# Designing a minibinder for a fimbrial-type adhesion domain-containing protein

Target sequence: MLKRTVNLSFWLAASVWFPAPASAEDNMYFSGTLVNEPCVLALEDELIELDFKSVVEKELYLNGRTRGRPITLRLQNCQLGTGKSKVNLSFNGLESSEPPGLLMIQSADVHGLLVGLETSSGKPLALNKTHDMGAMIKGDNLIAFNAYLQGNTQALVNKSIGVGAFQSTMSFTISYE

Starting binder: MTRNYFIALFNGEISARRLDDDTVELTFHGPRPTRLIGRRSERDDRYYAYDEATGSPSVISARKVEALLAA

The predicted pose of the binder on its target:
């Protein structure tokens, strides 16, 4: 008479659920030292090739410098979620000793000619220093500045700059704060 | 992390002559022509020419070099 009641109780008590495994979910973001830049520089702007074509010596000797040639950097897909809202530029290269802040050139025939950078409003952008280029917005941003040629004082006074091809290269770095 | 961003500035007539599969001679024309040896980078689409006097690279795009070679 006692043999059948034990089986029913154990059958109902065996309904122990197993927790479903949590779905495998990617780690969305590891905290730490992983650094993502807020913006992406357009591929075409990673190397800017600026041809001054024919430099007019008269402009140099009358004005000390050429007119500014515009350069535009395209910063794409900018994000403001990091709290960073300013763009900085730094330009690095072989700096002139007199005057400081300008880029030296390479030429066999042209001497005392230097490359300068300036904001669109004409504020100097000295080499080997960090410059605040202003606030950015979410999405696409343009950073504009000018390059120009300038004679050093001695070469302008002596009219000794000369004529011929030249070249120079600087690097630039974009940072955000 | 290195960001290799450059502004290359030049004027005057430039020509290129191929020396090897990855090497070109760049001539900067003038009363005394200047010649630089440009080497193709395996990492990017550029030619680099080092001037011992500056220790800095002169950089030019492979697209521009190929255009100069075709001229």
């Amino acid at each position: 008479m006692l043999k059948r009641t034990v089986n029913l109780s154990f059958w109902l008590a065996a309904s122990v659920w197993f927790p479903a495994p949590a779905s495998a979910e990617d780690n969305m973001y590891f905290s730490g030292t992983l650094v993502n830049e807020p913006c992406v520089l357009a591929l075409e702007d990673e190397l800017i090739e600026l041809d001054f074509k024919s430099v007019v010596e008269k402009e140099l000797y009358l004005n000390g410098r050429t007119r500014g040639r515009p350069i535009t950097l395209r910063l794409q897909n900018c994000q403001l979620g990091t709290g960073k809202s300013k763009v900085n530029l730094s330009f690095n290269g072989l700096e002139s000793s007199e005057p400081p802040g300008l880029l030296m050139i390479q030429s066999a025939d042209v001497h005392g000619l230097l490359v300068g950078l300036e904001t669109s409003s004409g504020k100097p952008l000295a080499l080997n220093k960090t410059h605040d280029m202003g606030a950015m917005i979410k999405g696409d941003n343009l950073i504009a500045f000018n390059a120009y040629l300038q004679g050093n004082t001695q070469a302008l006074v002596n009219k000794s700059i000369g004529v011929g091809a030249f070249q120079s290269t600087m690097s630039f770095t974009i940072s955000y704060e | 992390m290195t960001r290799n961003y450059f502004i290359a500035l030049f004027n005057g007539e430039i020509s290129a002559r191929r020396l090897d599969d990855d090497t070109v001679e760049l001539t900067f024309h003038g009363p005394r022509p200047t010649r630089l040896i440009g080497r193709r980078s395996e990492r990017d689409d550029r030619y680099y020419a080092y001037d011992e006097a500056t220790g800095s690279p002169s950089v030019i795009s492979a697209r521009k070099v190929e255009a100069l070679l075709a001229a």

Every structure and binding outcome here is a computed prediction rather than a measurement.

## 1. L9G and S58T

We begin with binder swaps L9G and S58T, and predicted affinity falls sharply. In the starting design, L9 sits in the first strand against target L50, F52 and V115, while S58 hydrogen-bonds to target Q167. The candidate has no reliable pose. Glycine plausibly leaves a hydrophobic gap and loosens the strand, though S58T may contribute.

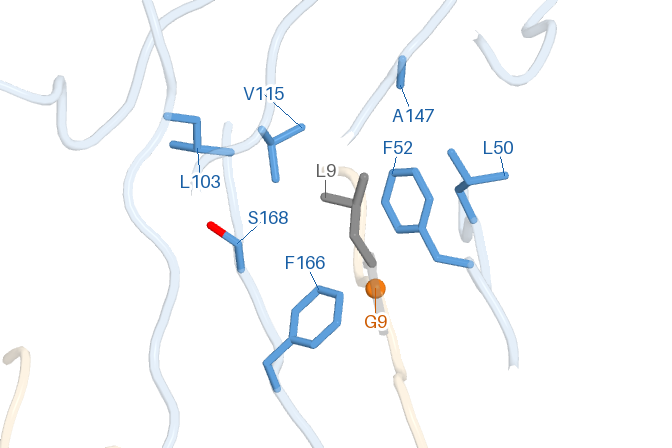
L9G near target L50, F52 and V115, with the old side chain gray, the new one orange and target residues blue. Here and below, any dashes link polar atoms that lie close in one sampled model; a bond that most other predictions lack is treated as absent in the text.

## 2. F10Y and S61Y

Together, F10Y and S61Y are expected to hurt. Binder position 10 keeps its backbone bonds to target L50 and F52 but stops touching E49. In the sixth strand, Y61 trades serine's hydrogen bonds with target E49 for bonds to the E44 and L47 backbone. Nearby, binder V59 loses target T169, so tyrosine may be too bulky here.

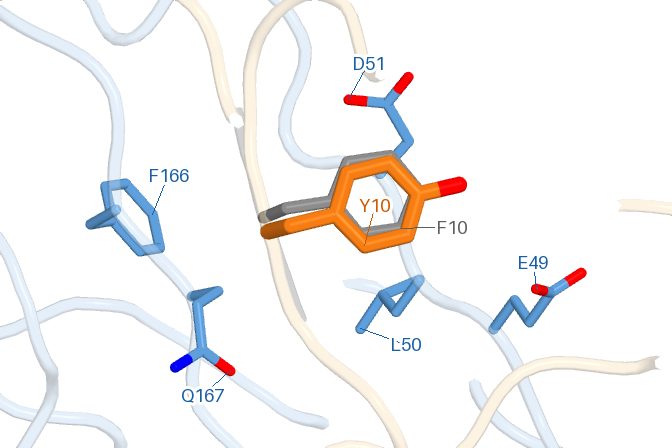
F10Y beside target E49, D51 and Q167.

## 3. D51N

With D51N, predicted affinity holds steady. This residue in the binder's fifth strand still touches target Q106, but both it and binder T54 lose their hydrogen bonds to that glutamine. Those bonds appear dispensable. The starting design remains the current lead.

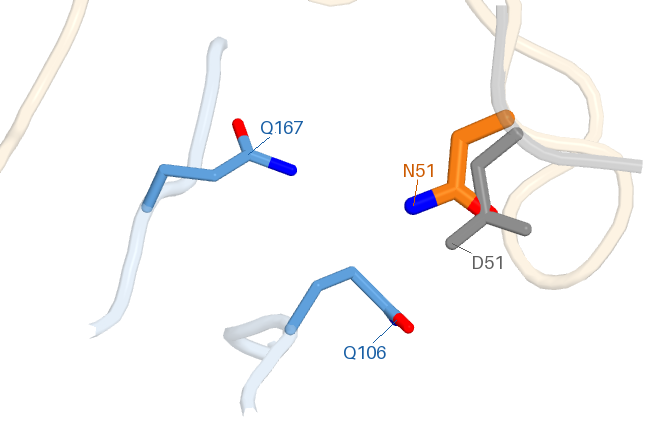
D51N with target Q106 and Q167.

## 4. Y5R and F6Y

The first-strand pair Y5R and F6Y is computed to be favorable, and becomes the current lead. Binder R5 loses tyrosine's contact with target I174 but still lies against L41, E46 and F172. Y6, like phenylalanine, rests on target T169 and S171 and bonds to the E46 and I48 backbone. Arginine may suit the acidic surroundings, but the contacts don't explain the gain or separate the swaps.

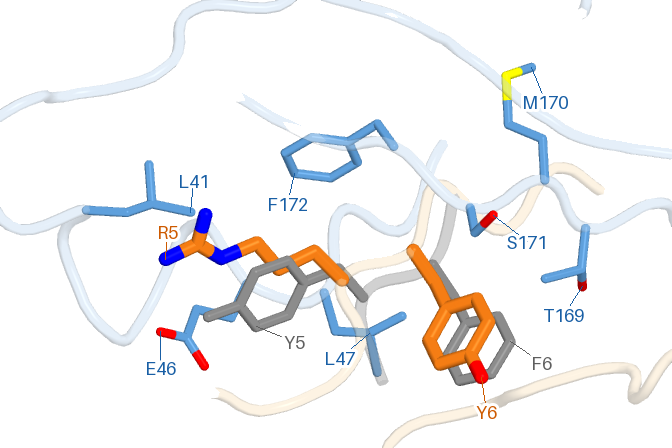
Y5R and F6Y among target L41, E46, T169, S171 and F172.

## 5. Y6M

Y6M is predicted to destabilize the complex greatly. The binder shifts, and methionine only grazes target I48 and M170, losing tyrosine's packing and backbone bonds. Binder L9 also leaves target V115. Since phenylalanine and tyrosine both sit well here, a flat ring probably helps hold the strand in place.

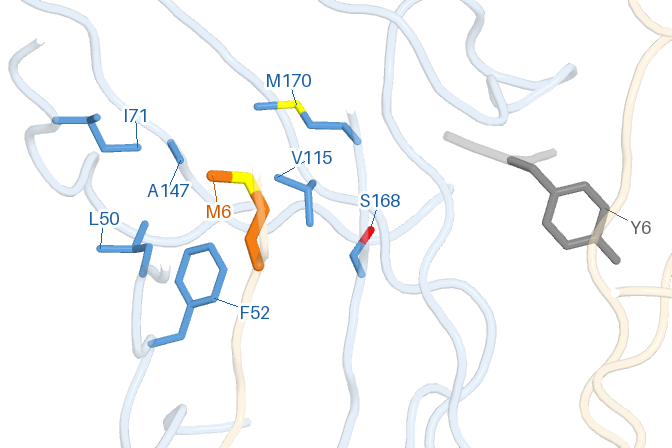
Y6M near target M170, with the old binder overlaid on the new pose.

## 6. F10N and E52D

Next come F10N and E52D, which leave predicted affinity about level. Binder N10 loses contact with target E49 but still touches Q167 and keeps the backbone bonds to L50 and F52. Binder loop position 52 has no lasting target contact either way. Position 10 seems to work mainly through its backbone. Neither swap is kept.

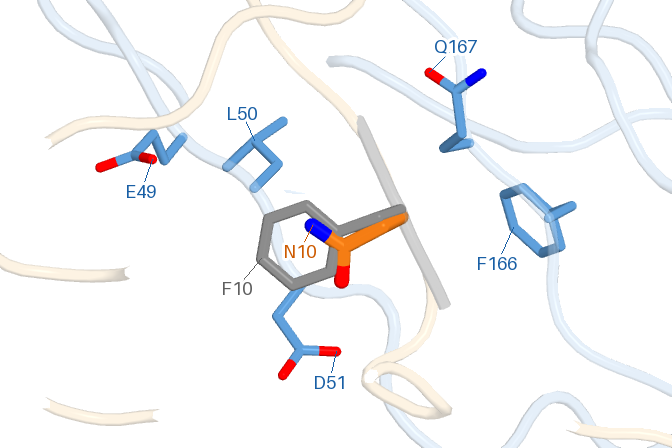
F10N beside target E49, L50 and Q167.

## 7. L9K and G30P

Combining L9K with G30P is computed to be strongly unfavorable. The binder docks differently: K9 bonds to the backbone of target I48 and L50 instead of S168, and leucine's hydrophobic packing disappears. Binder loop residue 30, once barely engaged, meets target Q167. Burying a charge is probably costly, though proline could also distort the loop.

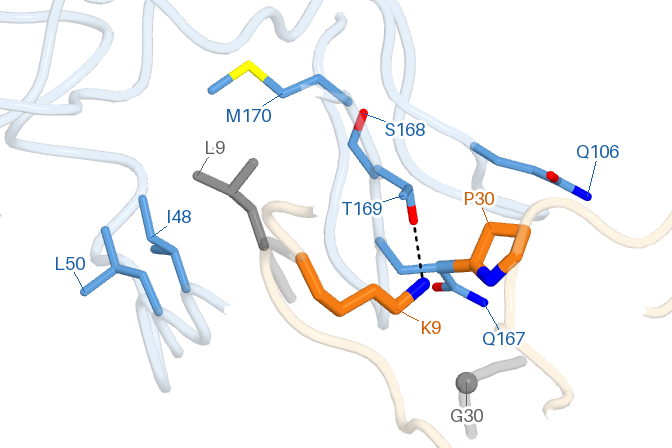
L9K and G30P near target I48, L50 and Q167.

## 8. M1K

M1K is computed to be neutral. At the binder's N-terminus, methionine brushes target L34, whereas lysine lies against target M28. This tip seems to contribute little with either side chain, and the current lead stands.

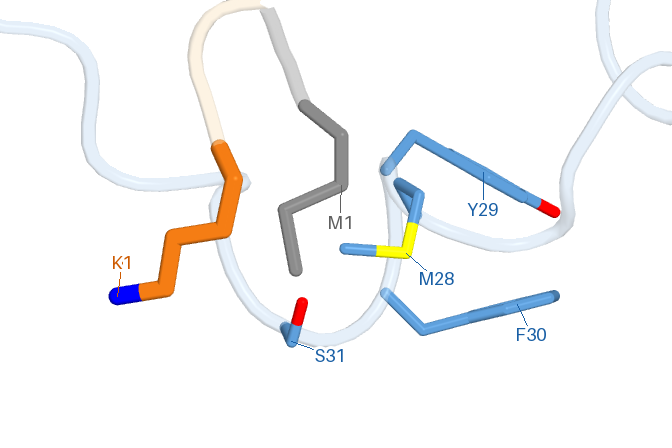
M1K near target M28, Y29 and F30.

## 9. S58H and V59L

Predicted affinity falls steeply with S58H and V59L, neighbors in the binder's sixth strand. H58 hydrogen-bonds to target Q106 instead of Q167. V59 had packed against target L47 and T169 and bonded to T169 through its backbone, but leucine hardly reaches T169. Larger side chains may keep this strand from settling, and either could be responsible.

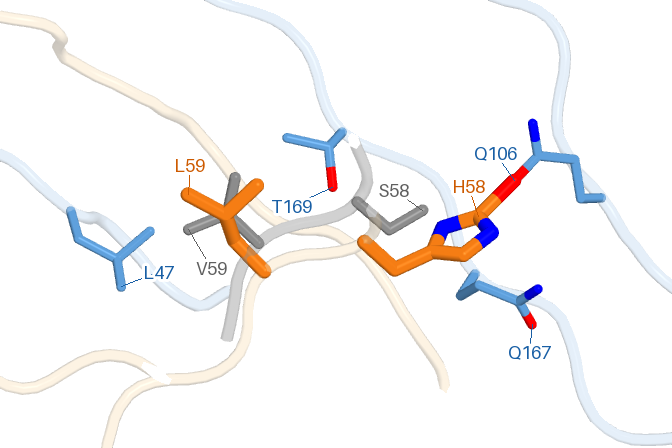
S58H and V59L with target L47, Q106, Q167 and T169.

## 10. R3L

R3L is expected to hurt. This binder loop residue exchanges a salt bridge with target E46 for packing against F30. The pose shifts, breaking the backbone bonds from binder Y6 to target E46 and binder F10 to target F52. The new hydrophobic contact may pull the strand out of alignment.

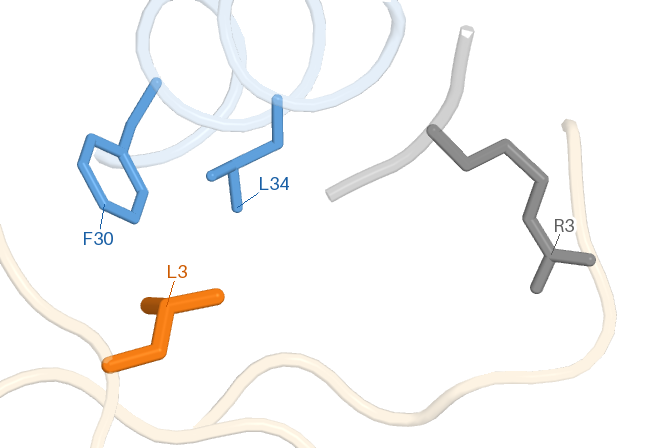
R3L near target F30 and L34, with the old binder overlaid on the new pose.

## 11. A8K and P31A

A8K with P31A is predicted to be heavily destabilizing. Binder K8 retains the backbone bonds to target I48 and L50 and adds contacts with E49 and Q167. In the binder's loop, A31 replaces proline's packing against target D109 with a backbone hydrogen bond. But binder L9 loses target L50, and binder F28 and H29 lose target A165. Crowding by lysine or a looser loop could be the cause.

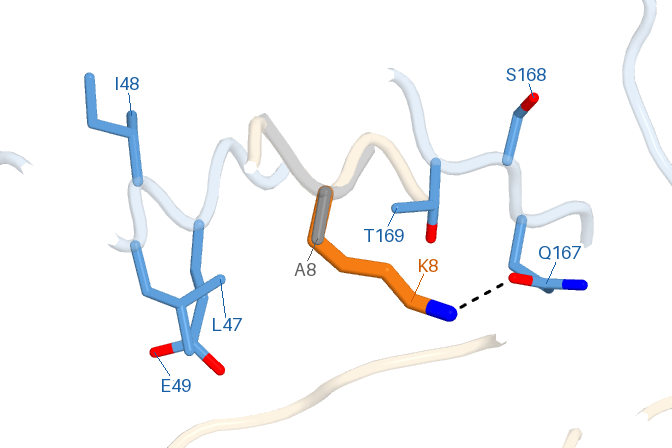
A8K among target I48, E49 and Q167.

## 12. R43E

The charge reversal R43E makes no real difference to predicted affinity, and is not kept. This binder loop residue loses its salt bridge to target E25, and binder R3 loses its bridge to target E46. Both seem expendable, suggesting that R3L's cost involves more than a lost charge pair.

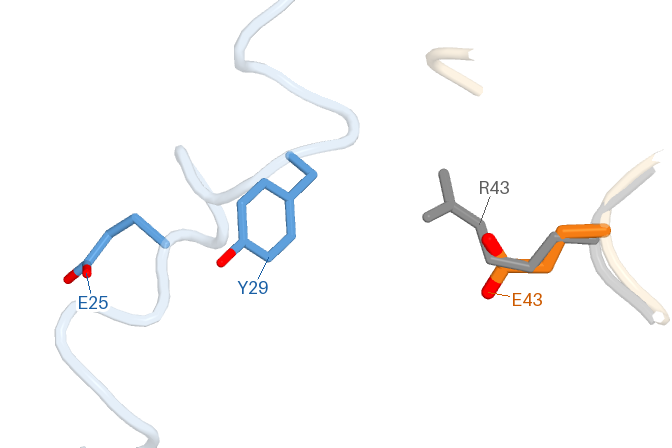
R43E near target E25 and Y29.

## 13. S56R

With S56R, predicted affinity rises, and this candidate becomes the current lead. Serine, in the binder's sixth strand, makes no lasting target contact. Arginine hydrogen-bonds to target N92 and lies along G93 and L94. Its length and polar tip apparently let it engage a surface beyond serine's reach.

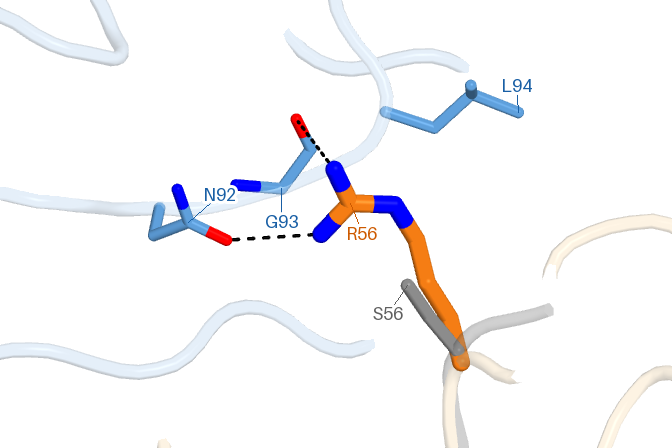
S56R with target N92, G93 and L94.

## 14. R46E and R56V

The swaps R46E and R56V are expected to hurt badly. Binder R46, in the fifth strand, had bonded to the backbone of target E46 and packed against L47; glutamate touches target L43 instead. Binder V56 loses arginine's contacts, and the pose shifts. Repulsion from this acidic stretch of the target may compound the loss at position 56.

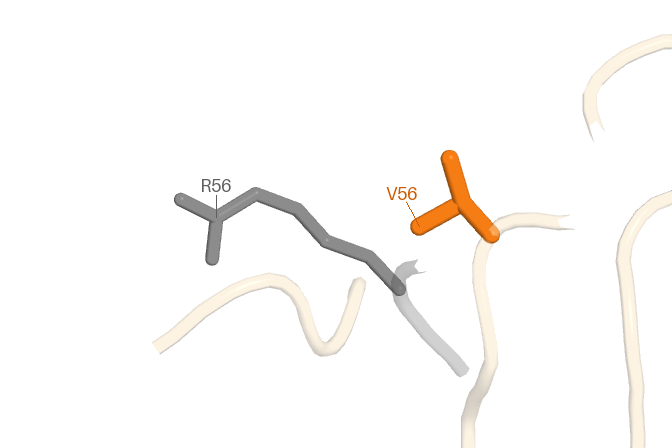
R56V, with the old binder overlaid on the new pose and no target residue close enough to draw.

## 15. I7F

I7F is computed to be highly unfavorable. Binder I7 nestles among target I48, I71, F91, F145, M170 and F172. Phenylalanine ends up in another pose, beside target L103, V115, L117 and A147, roughly where binder L9 sat. The ring probably fits isoleucine's pocket poorly, so shape seems to matter as well as hydrophobicity.

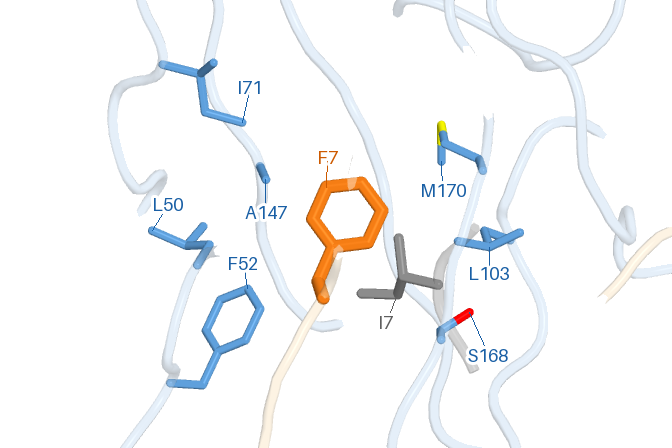
I7F near target L103, A147 and M170, with the old binder overlaid on the new pose.

## 16. R5H and L9Y

Predicted affinity falls a long way with R5H and L9Y, and the binder docks differently. H5 touches target T173, giving up arginine's packing and the salt bridge it makes to target E37 in the current lead. Binder Y9 leaves the hydrophobic pocket for target Q167, S168 and T169. Tyrosine may be too large and polar for that pocket, although histidine could share responsibility.

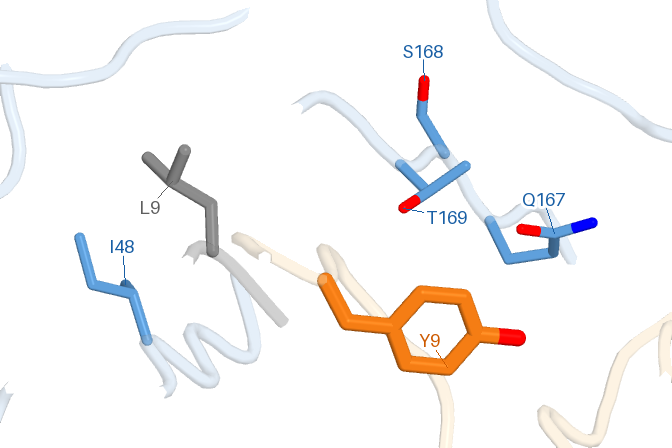
L9Y near target Q167, S168 and T169, with the old binder overlaid on the new pose.

## What this target wants

The best design is candidate 13. It carries Y5R, F6Y and S56R, and is predicted to bind far better than the start, with a confidently modelled interface.

Final binder: MTRNRYIALFNGEISARRLDDDTVELTFHGPRPTRLIGRRSERDDRYYAYDEATGRPSVISARKVEALLAA

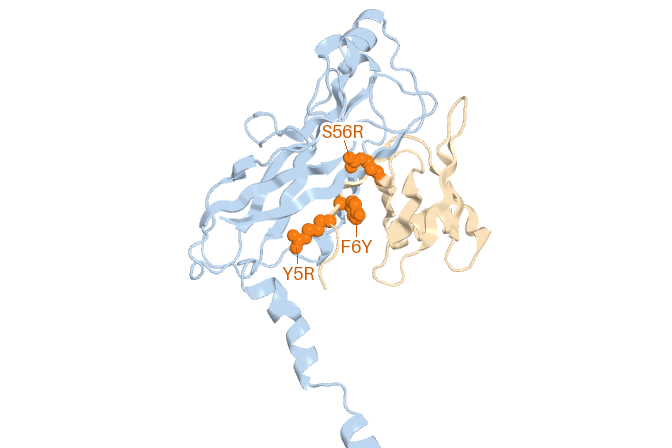
The final complex, with the target pale blue, the binder pale orange and side chains that differ from the start as orange spheres.

The predictions favor a binder strand, residues 5 to 11, that pairs with the target's backbone on both sides: E46 to F52 along one edge, F166 to F172 along the other. They favor isoleucine at binder position 7 and leucine at 9 to fill the hydrophobic groove, an aromatic ring at 6, and arginine at 56 reaching target N92. Arginine suits position 5, though its benefit is never isolated. Binder positions 1, 10, 43, 51 and 52 appear more forgiving.

The predictions argue against phenylalanine at 7, methionine at 6 and leucine at 3. Evidence from paired swaps, which is less certain, also favors keeping leucine at 9, compact residues at 8, 58, 59 and 61, and arginine at 46. Above all, they favor keeping the central strand aligned, since new contacts that come with displacing it do not make up the loss.